# Mutating a minibinder against thioredoxin domain-containing protein 17

The target is thioredoxin domain-containing protein 17 from Endopterygota.

Target sequence: MVIQHNVKGYEAFTKLVEELESNADGQPIHVLFSGGKDETGASWCPYCVKAEPVVHDALPKAPEKSHFIHVDVGERAYWKDLNCPFRKDPNTHLIFLPTLLRWKSPQRLDGERVSNKDLVEMIFEDED

Starting binder: QRKAYSKEQRELLNNPDSKYISAVKVGIAEAIKKGITDPEAMKVAIRKNYGSKLDKILKDDKLFNELVEEIRENDFQ

The two are predicted to dock like this:
């Protein structure tokens, strides 16, 4: 079974992913970056709302003992600032939300592509 | 064998230049925010800020112009 994590904000994400890198034993780490949600679960990011069930339904395709991290990037204003750390970090260089990527690997999908079932299943299944 | 994924889908997902493309897109967004509209001026600004490692993407005029259009068409600004 895939090991699921939920974090909010850049510092929590970087701390978690560094821990997982140290302990993953070569298992892939997949990360979904998504816009924030309020107390009712309403998100400011419409493409993220569309993509999240597609990604969730694809999780059974992820390798056993691999990791999946759902990252809430925070508020819309924080994300829209081009100095946002998620945009500036060379390991992410995010430009659109949602983004689904395999950590420190070339595989990534963003925007409407994260709502494409076949592509999302492929990023979880594809070992190379 | 695998699910019926097209060759184009596999190539999209496994592009070894994906991190450089992502960095160039960030650079394009920054250039547009500063009011730079000319693609060649954008390349100069991006190379100044990010170094020569992005040159493969910056030299590919067709790709670079496609990336500029993608950034201009989206509501991140």
């Amino acid at each position: 079974m895939v090991i699921q994590h939920n974090v909010k904000g850049y510092e929590a994400f970087t701390k978690l992913v560094e821990e997982l890198e140290s302990n993953a034993d070569g298992q892939p780490i997949h990360v979904l970056f998504s816009g924030g949600k309020d107390e009712t679960g309403a998100s400011w990011c419409p493409y993220c709302v569309k993509a999240e069930p597609v990604v969730h339904d694809a999780l059974p395709k992820a390798p056993e003992k691999s990791h999946f991290i759902h990252v809430d990037v925070g508020e819309r204003a924080y994300w829209k600032d081009l100095n946002c750390p998620f945009r500036k970090d060379p390991n992410t260089h995010l430009i659109f939300l949602p983004t689904l990527l395999r950590w420190k690997s070339p595989q990534r999908l963003d925007g409407e592509r994260v709502s494409n079932k076949d592509l999302v299943e492929m990023i979880f299944e594809d070992e190379d | 064998q695998r699910k019926a994924y097209s060759k184009e889908q596999r190539e999209l997902l496994n592009n070894p230049d994906s991190k450089y493309i992502s960095a160039v897109k960030v650079g394009i967004a920054e250039a547009i925010k500063k009011g730079i509209t000319d693609p060649e001026a954008m390349k100069v600004a991006i190379r100044k800020n990010y170094g020569s490692k992005l040159d493969k993407i910056l030299k590919d005029d067709k790709l670079f112009n496609e990336l500029v259009e993608e950034i201009r068409e989206n509501d991140f600004q």

All structures and binding effects here are predicted by computer; none is measured.

## 1. R2H

Binder Arg2, in the N-terminal loop, has no steady contact with the target. Histidine is predicted to weaken binding and is dropped. The model cannot place this mutant confidently, and the contacts don't explain why.

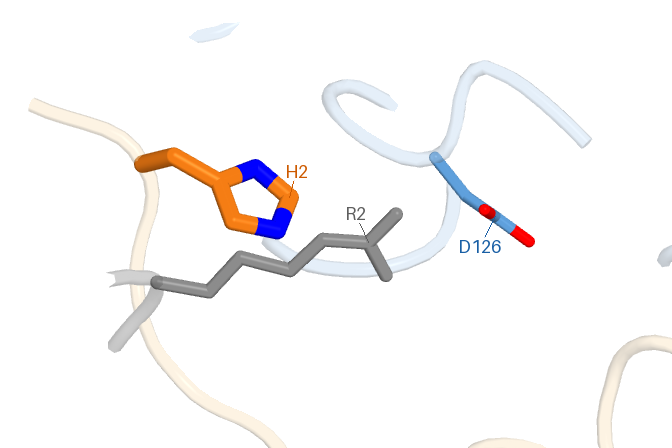
R2H near target Asp126, with the old side chain in gray, the new one in orange and the target in blue. Dashes in these pictures mark polar contacts in a single prediction; the text follows the consensus of the predictions, so the two can differ.

## 2. S22A

Ser22, in binder helix 2, hydrogen-bonds to target Arg108. With alanine, computed binding goes up, making this the best design so far. Ala22 only grazes target His93 and Arg108, but binder Ser18 now packs against Arg108. Removing the hydroxyl may let that arginine settle better along the helix.

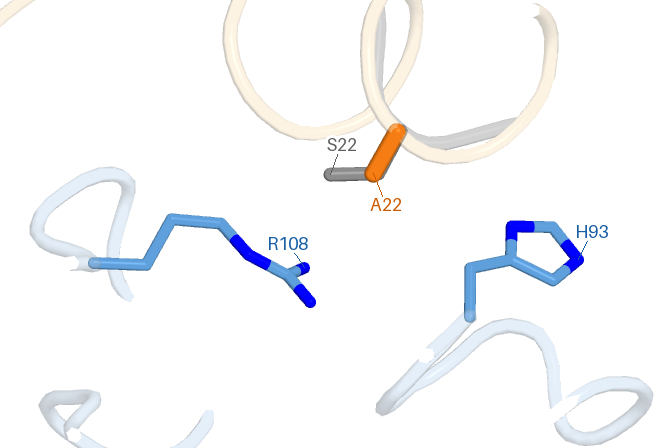
S22A with target His93 and Arg108.

## 3. A23V/Y50W

Ala23 in binder helix 2 rests against target His93, while Tyr50 in helix 3 brushes target Lys88 and His93. The mutant is far less likely to bind, by the model, and is discarded. No reliable pose emerges. Both side chains grow, so either could crowd His93.

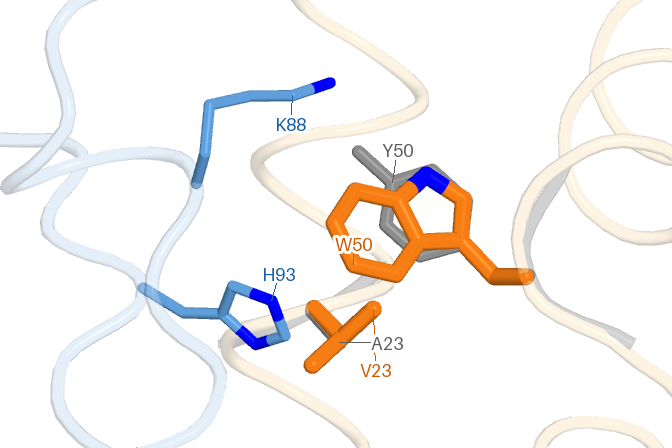
A23V/Y50W laid onto the earlier design's pose, with target Lys88 and His93.

## 4. N14H

Binder Asn14, in the loop after helix 1, hydrogen-bonds to target Gln107 and contacts Asp128. Computed binding goes down, so asparagine stays. His14 packs against and hydrogen-bonds to target Asp126 instead, while binder Gln9 and Ser18 lose their packing on target Leu119 and Arg108, respectively. Switching partners seems to disturb the neighbors.

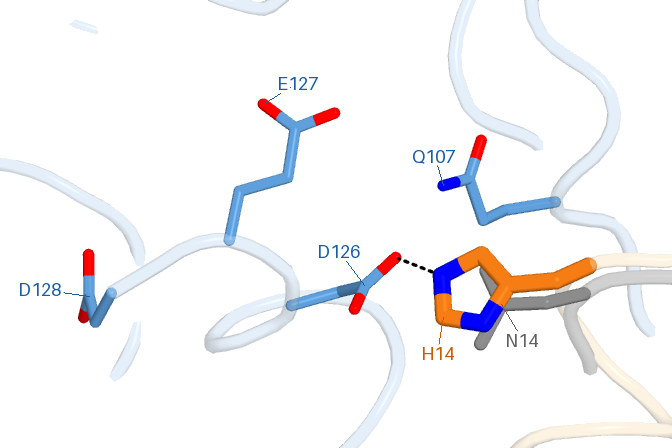
N14H with target Gln107, Asp126 and Asp128.

## 5. L13I/N14H

Leu13 in binder helix 1 nestles among target Gln107, Leu109, Met122 and Ile123; binder Asn14 contacts Gln107 and Asp128. The pair is predicted to weaken binding and is not kept.

Ile13 retains broad hydrophobic packing and adds a backbone hydrogen bond to target Arg108. However, His14 again bonds to target Asp126 in place of Gln107, and binder Ser18 again loses its Arg108 contact. Isoleucine apparently cannot offset the histidine.

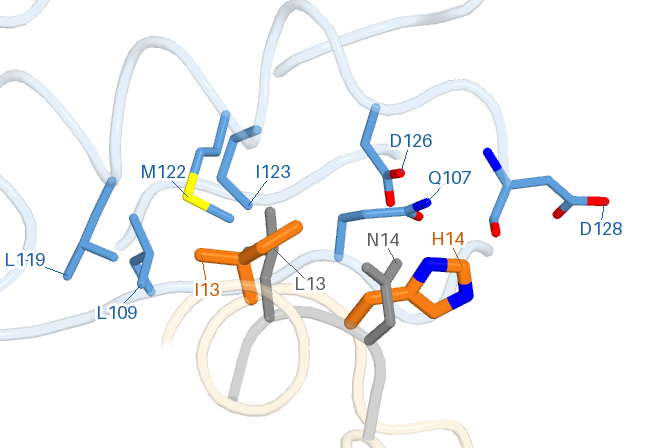
L13I/N14H with target Gln107, Leu109, Met122, Ile123 and Asp126.

## 6. N14L/V26L

Leucines replace binder Asn14, the partner of target Gln107, and Val26, which reaches target His93 from helix 2. Computed binding falls sharply, and both are rejected. The bound arrangement becomes uncertain. Leu14 cannot make a side-chain hydrogen bond and Leu26 may crowd His93, but their effects cannot be separated.

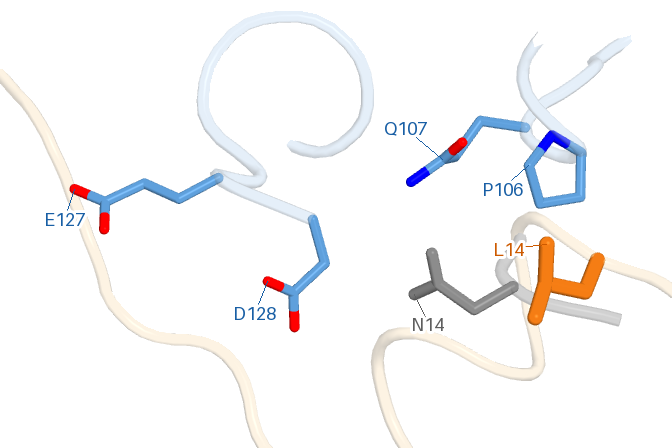
N14L with target Pro106, Gln107 and Asp128.

## 7. L12R/A22S

Leu12 in binder helix 1 lies against target Arg113 and Leu119; binder Ala22 lightly touches His93 and Arg108. These mutations are predicted to weaken binding greatly and are dropped. The model finds no convincing pose. A22S undoes an earlier gain, and Arg12 would bring a positive charge close to target Arg113, probably a further penalty.

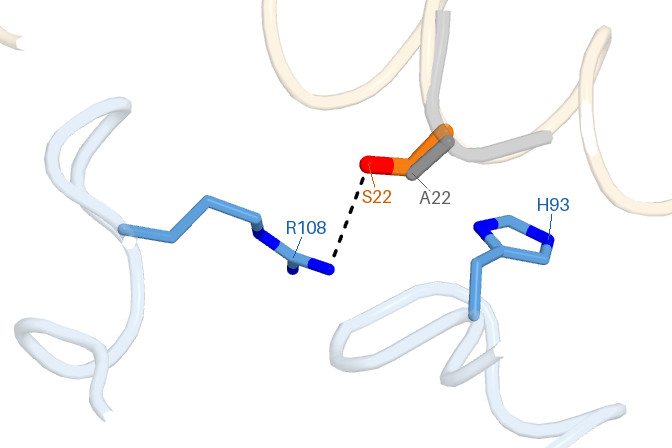
A22S with target His93 and Arg108.

## 8. A29M/E70G

Ala29 in binder helix 2 skims target Leu82 and Ile95. Glu70 in helix 5 packs against target Phe96, near the like-charged Asp110. By the model, the mutant is much less likely to bind, so it is set aside. Its placement is unreliable. Glycine would remove the repulsion but also sacrifice packing and helix stability, while methionine may not fit.

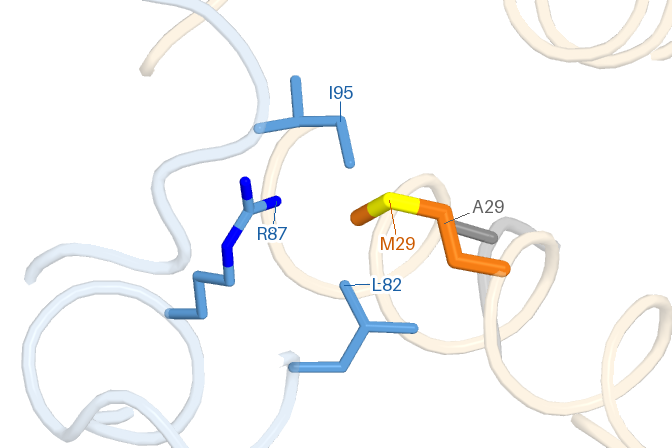
A29M laid onto the earlier design's pose, with target Leu82, Arg87 and Ile95.

## 9. A4N/L12I

Binder Ala4 is a loop residue with no lasting target contact, while Leu12 contacts target Arg113 and Leu119. The pair is predicted to strengthen binding, and both carry forward. Asn4 also lacks a steady partner, and Ile12 keeps the same ones as leucine. Its branching may fit better, but the contacts reveal no clear cause.

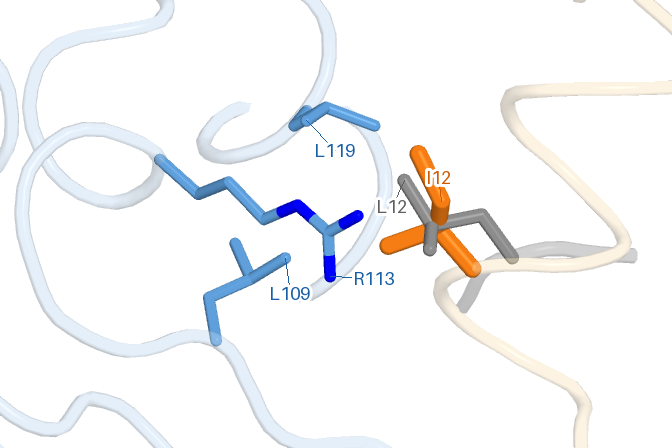
L12I with target Leu109, Arg113 and Leu119.

## 10. N15Y

Asn15, between binder helices 1 and 2, just reaches target Pro106. Computed binding drops steeply with tyrosine, so Asn15 remains. There is no trustworthy pose to inspect. Asparagine readily adopts unusual backbone angles, so it may be shaping this loop.

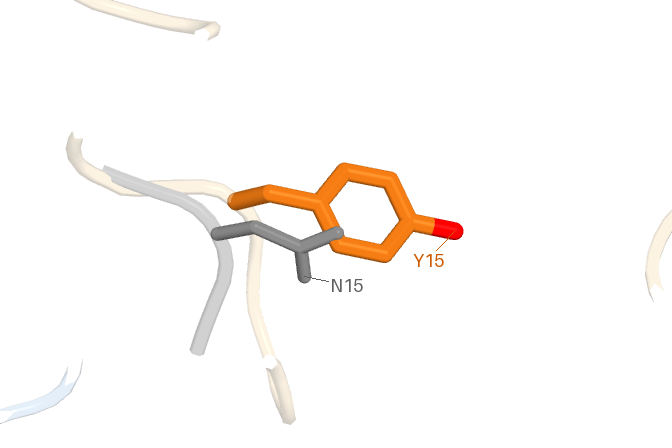
N15Y, with no target residue close enough to draw.

## 11. N14Y

In the best design so far, binder Asn14 hydrogen-bonds to target Gln107 and Asp126. Tyrosine is predicted to weaken binding severely and is rejected. Tyr14 makes neither bond and only brushes Gln107. Together with N14H, this suggests that the site needs a compact amide able to bond to Gln107.

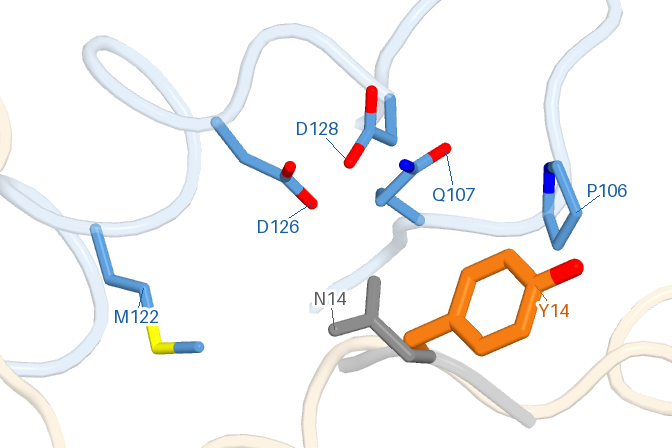
N14Y with target Pro106, Gln107 and Asp126.

## 12. Q9I/S18L

Gln9 in binder helix 1 contacts target Leu119. Ser18 in helix 2 packs against target Pro106 and Arg108 and hydrogen-bonds to the Pro106 backbone. Computed binding goes far down, and neither mutation is kept.

Ile9 adds contact with target Met122, but Leu18 retains only Arg108, and binder Asn14 loses its bond to target Asp126. Losing serine's hold on the target backbone plausibly outweighs the extra packing, though neither mutation is tested alone.

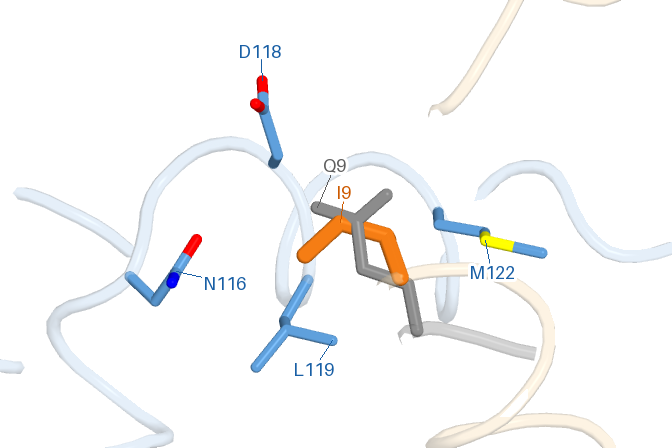
Q9I with target Asp118, Leu119 and Met122.

## 13. Q1S/K19R

The binder's N-terminal Gln1 grazes target Lys61 and Glu125, and Lys19 in its helix 2 has no consistent partner. The model finds this mutant more likely to bind, and it becomes the best design so far. Ser1 stays peripheral, whereas Arg19 packs against target Lys104. Arginine's broad guanidinium group may add useful surface despite the like charges, although Ser1 could also contribute.

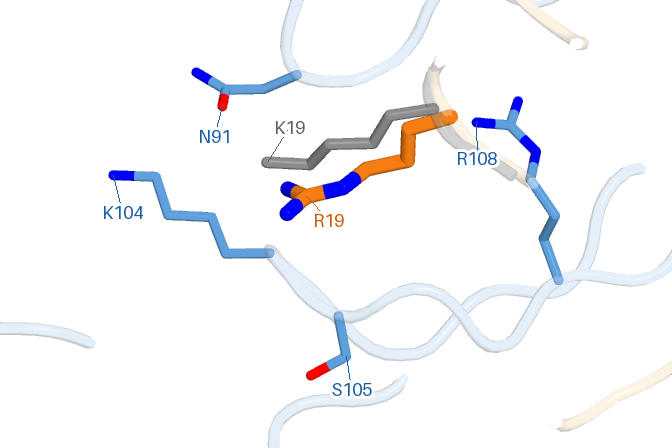
K19R with target Asn91, Lys104, Ser105 and Arg108.

## 14. Q9M/K33L/N65K

On the binder, Gln9 touches target Leu119, Lys33 in helix 2 touches target Leu82, and Asn65 in helix 5 has no steady contact. Computed binding goes up, and all three carry forward.

Met9 spans target Asp118, Leu119 and Met122. Leu33 stays on Leu82, now joined by binder Glu30, and Lys65 finds no stable partner. Nonpolar side chains probably suit these two hydrophobic patches better, but no single mutation can take the credit.

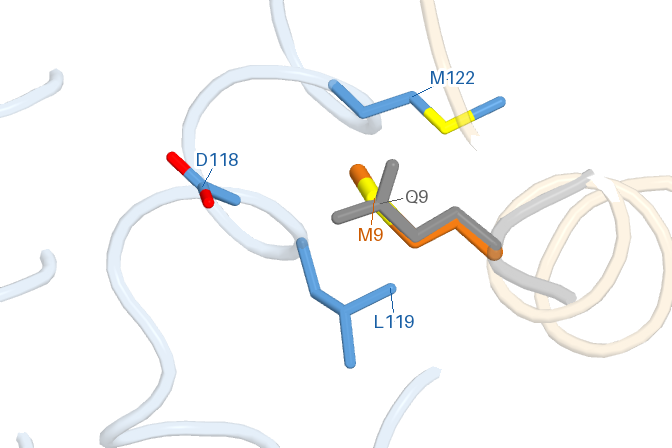
Q9M with target Asp118, Leu119 and Met122.

## 15. N15G/D75N

Binder Asn15 lightly contacts target Pro106, and Asp75, in the binder's C-terminal loop, forms a salt bridge with target Arg76. The mutant is far less likely to bind, by the model, and is discarded. Its pose is unresolved. A neutral Asn75 cannot form the salt bridge and Gly15 may loosen its loop; either could matter.

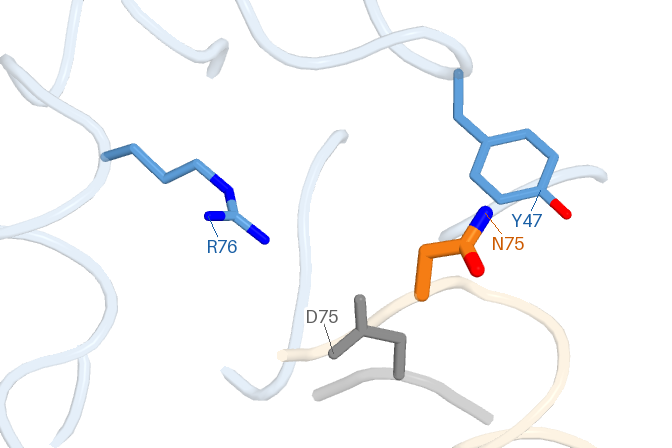
D75N with target Tyr47 and Arg76.

## 16. Q77W

The binder's C-terminal Gln77 lies against target Lys80 and hydrogen-bonds to its backbone. Tryptophan is predicted to weaken binding, so glutamine stays. Trp77 bonds to Lys80 through its own backbone and packs against target Leu82, Ile95 and Phe96, but binder Asp75 loses its salt bridge to target Arg76. Accommodating the ring seems to rearrange the tail at a net cost.

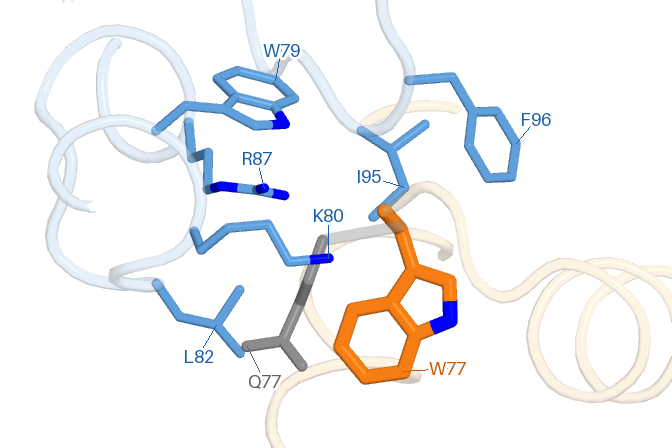
Q77W with target Lys80, Leu82, Ile95 and Phe96.

## 17. L13F/A23K

Binder Leu13 sits among target Gln107, Leu109, Leu119, Met122 and Ile123, and binder Ala23 meets target His93. Computed binding plunges, and the pair is dropped. The model settles on no dependable complex. Phenylalanine may overfill the hydrophobic patch, and lysine, like valine earlier, may be too large at position 23.

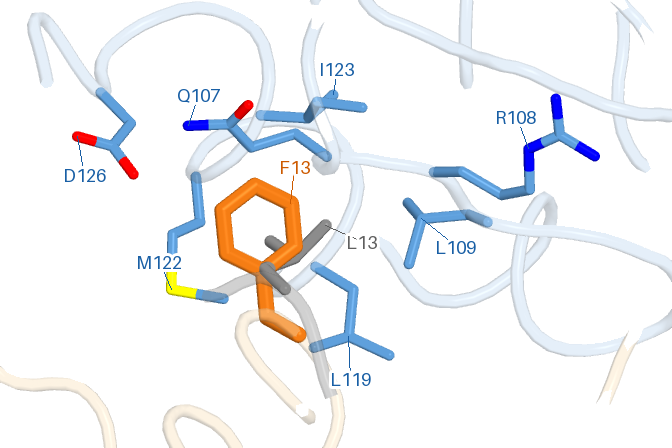
L13F with target Gln107, Leu109, Leu119, Met122 and Ile123.

## What this target wants from a binder

The best design overall is mutant 14, which carries Q1S/A4N/Q9M/L12I/K19R/S22A/K33L/N65K. It is predicted to bind far more strongly than the start, with a confidently modelled interface.

Final binder: SRKNYSKEMREILNNPDSRYIAAVKVGIAEAILKGITDPEAMKVAIRKNYGSKLDKILKDDKLFKELVEEIRENDFQ

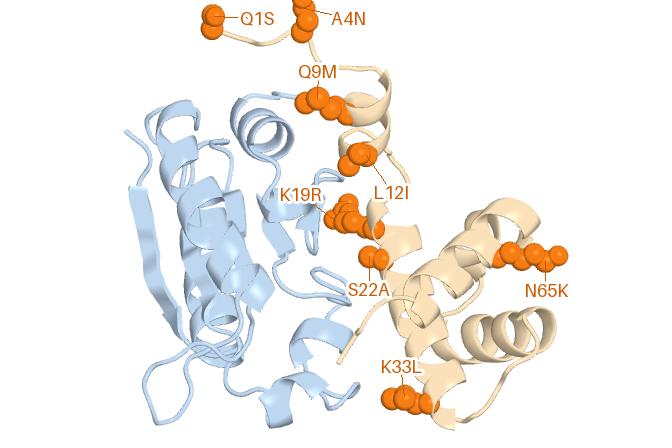
The final complex, with the target in pale blue, the binder in pale orange and side chains changed from the start as orange spheres.

On binder helix 1, the predictions favor nonpolar, nonaromatic side chains: Met9, Ile12 and Leu13 cover target Leu109, Leu119, Met122 and Ile123. Next come small polar residues, with binder Asn14 bonding to target Gln107 and binder Ser18 to the Pro106 backbone.

Along helix 2, they favor compact Ala22, Ala23 and Val26 around target His93, with Arg19 against target Lys104 and Leu33 against target Leu82. Toward the binder's C-terminus, Glu70, Ile71 and Phe76 cover the patch of target Ile95 and Phe96, acidic Asp75 pairs with target Arg76, and polar Gln77 holds target Lys80.

The predictions argue against rings at binder positions 14 and 15, tryptophan at 77 and histidine at 2. Less certainly, since the evidence comes from combined mutations, they disfavor added bulk at 13, 18, 23, 26, 29 or 50, positive charge at 12, glycine at 15 or 70, and loss of charge at 75. Extra packing tends to accompany better computed binding when the key polar contacts survive.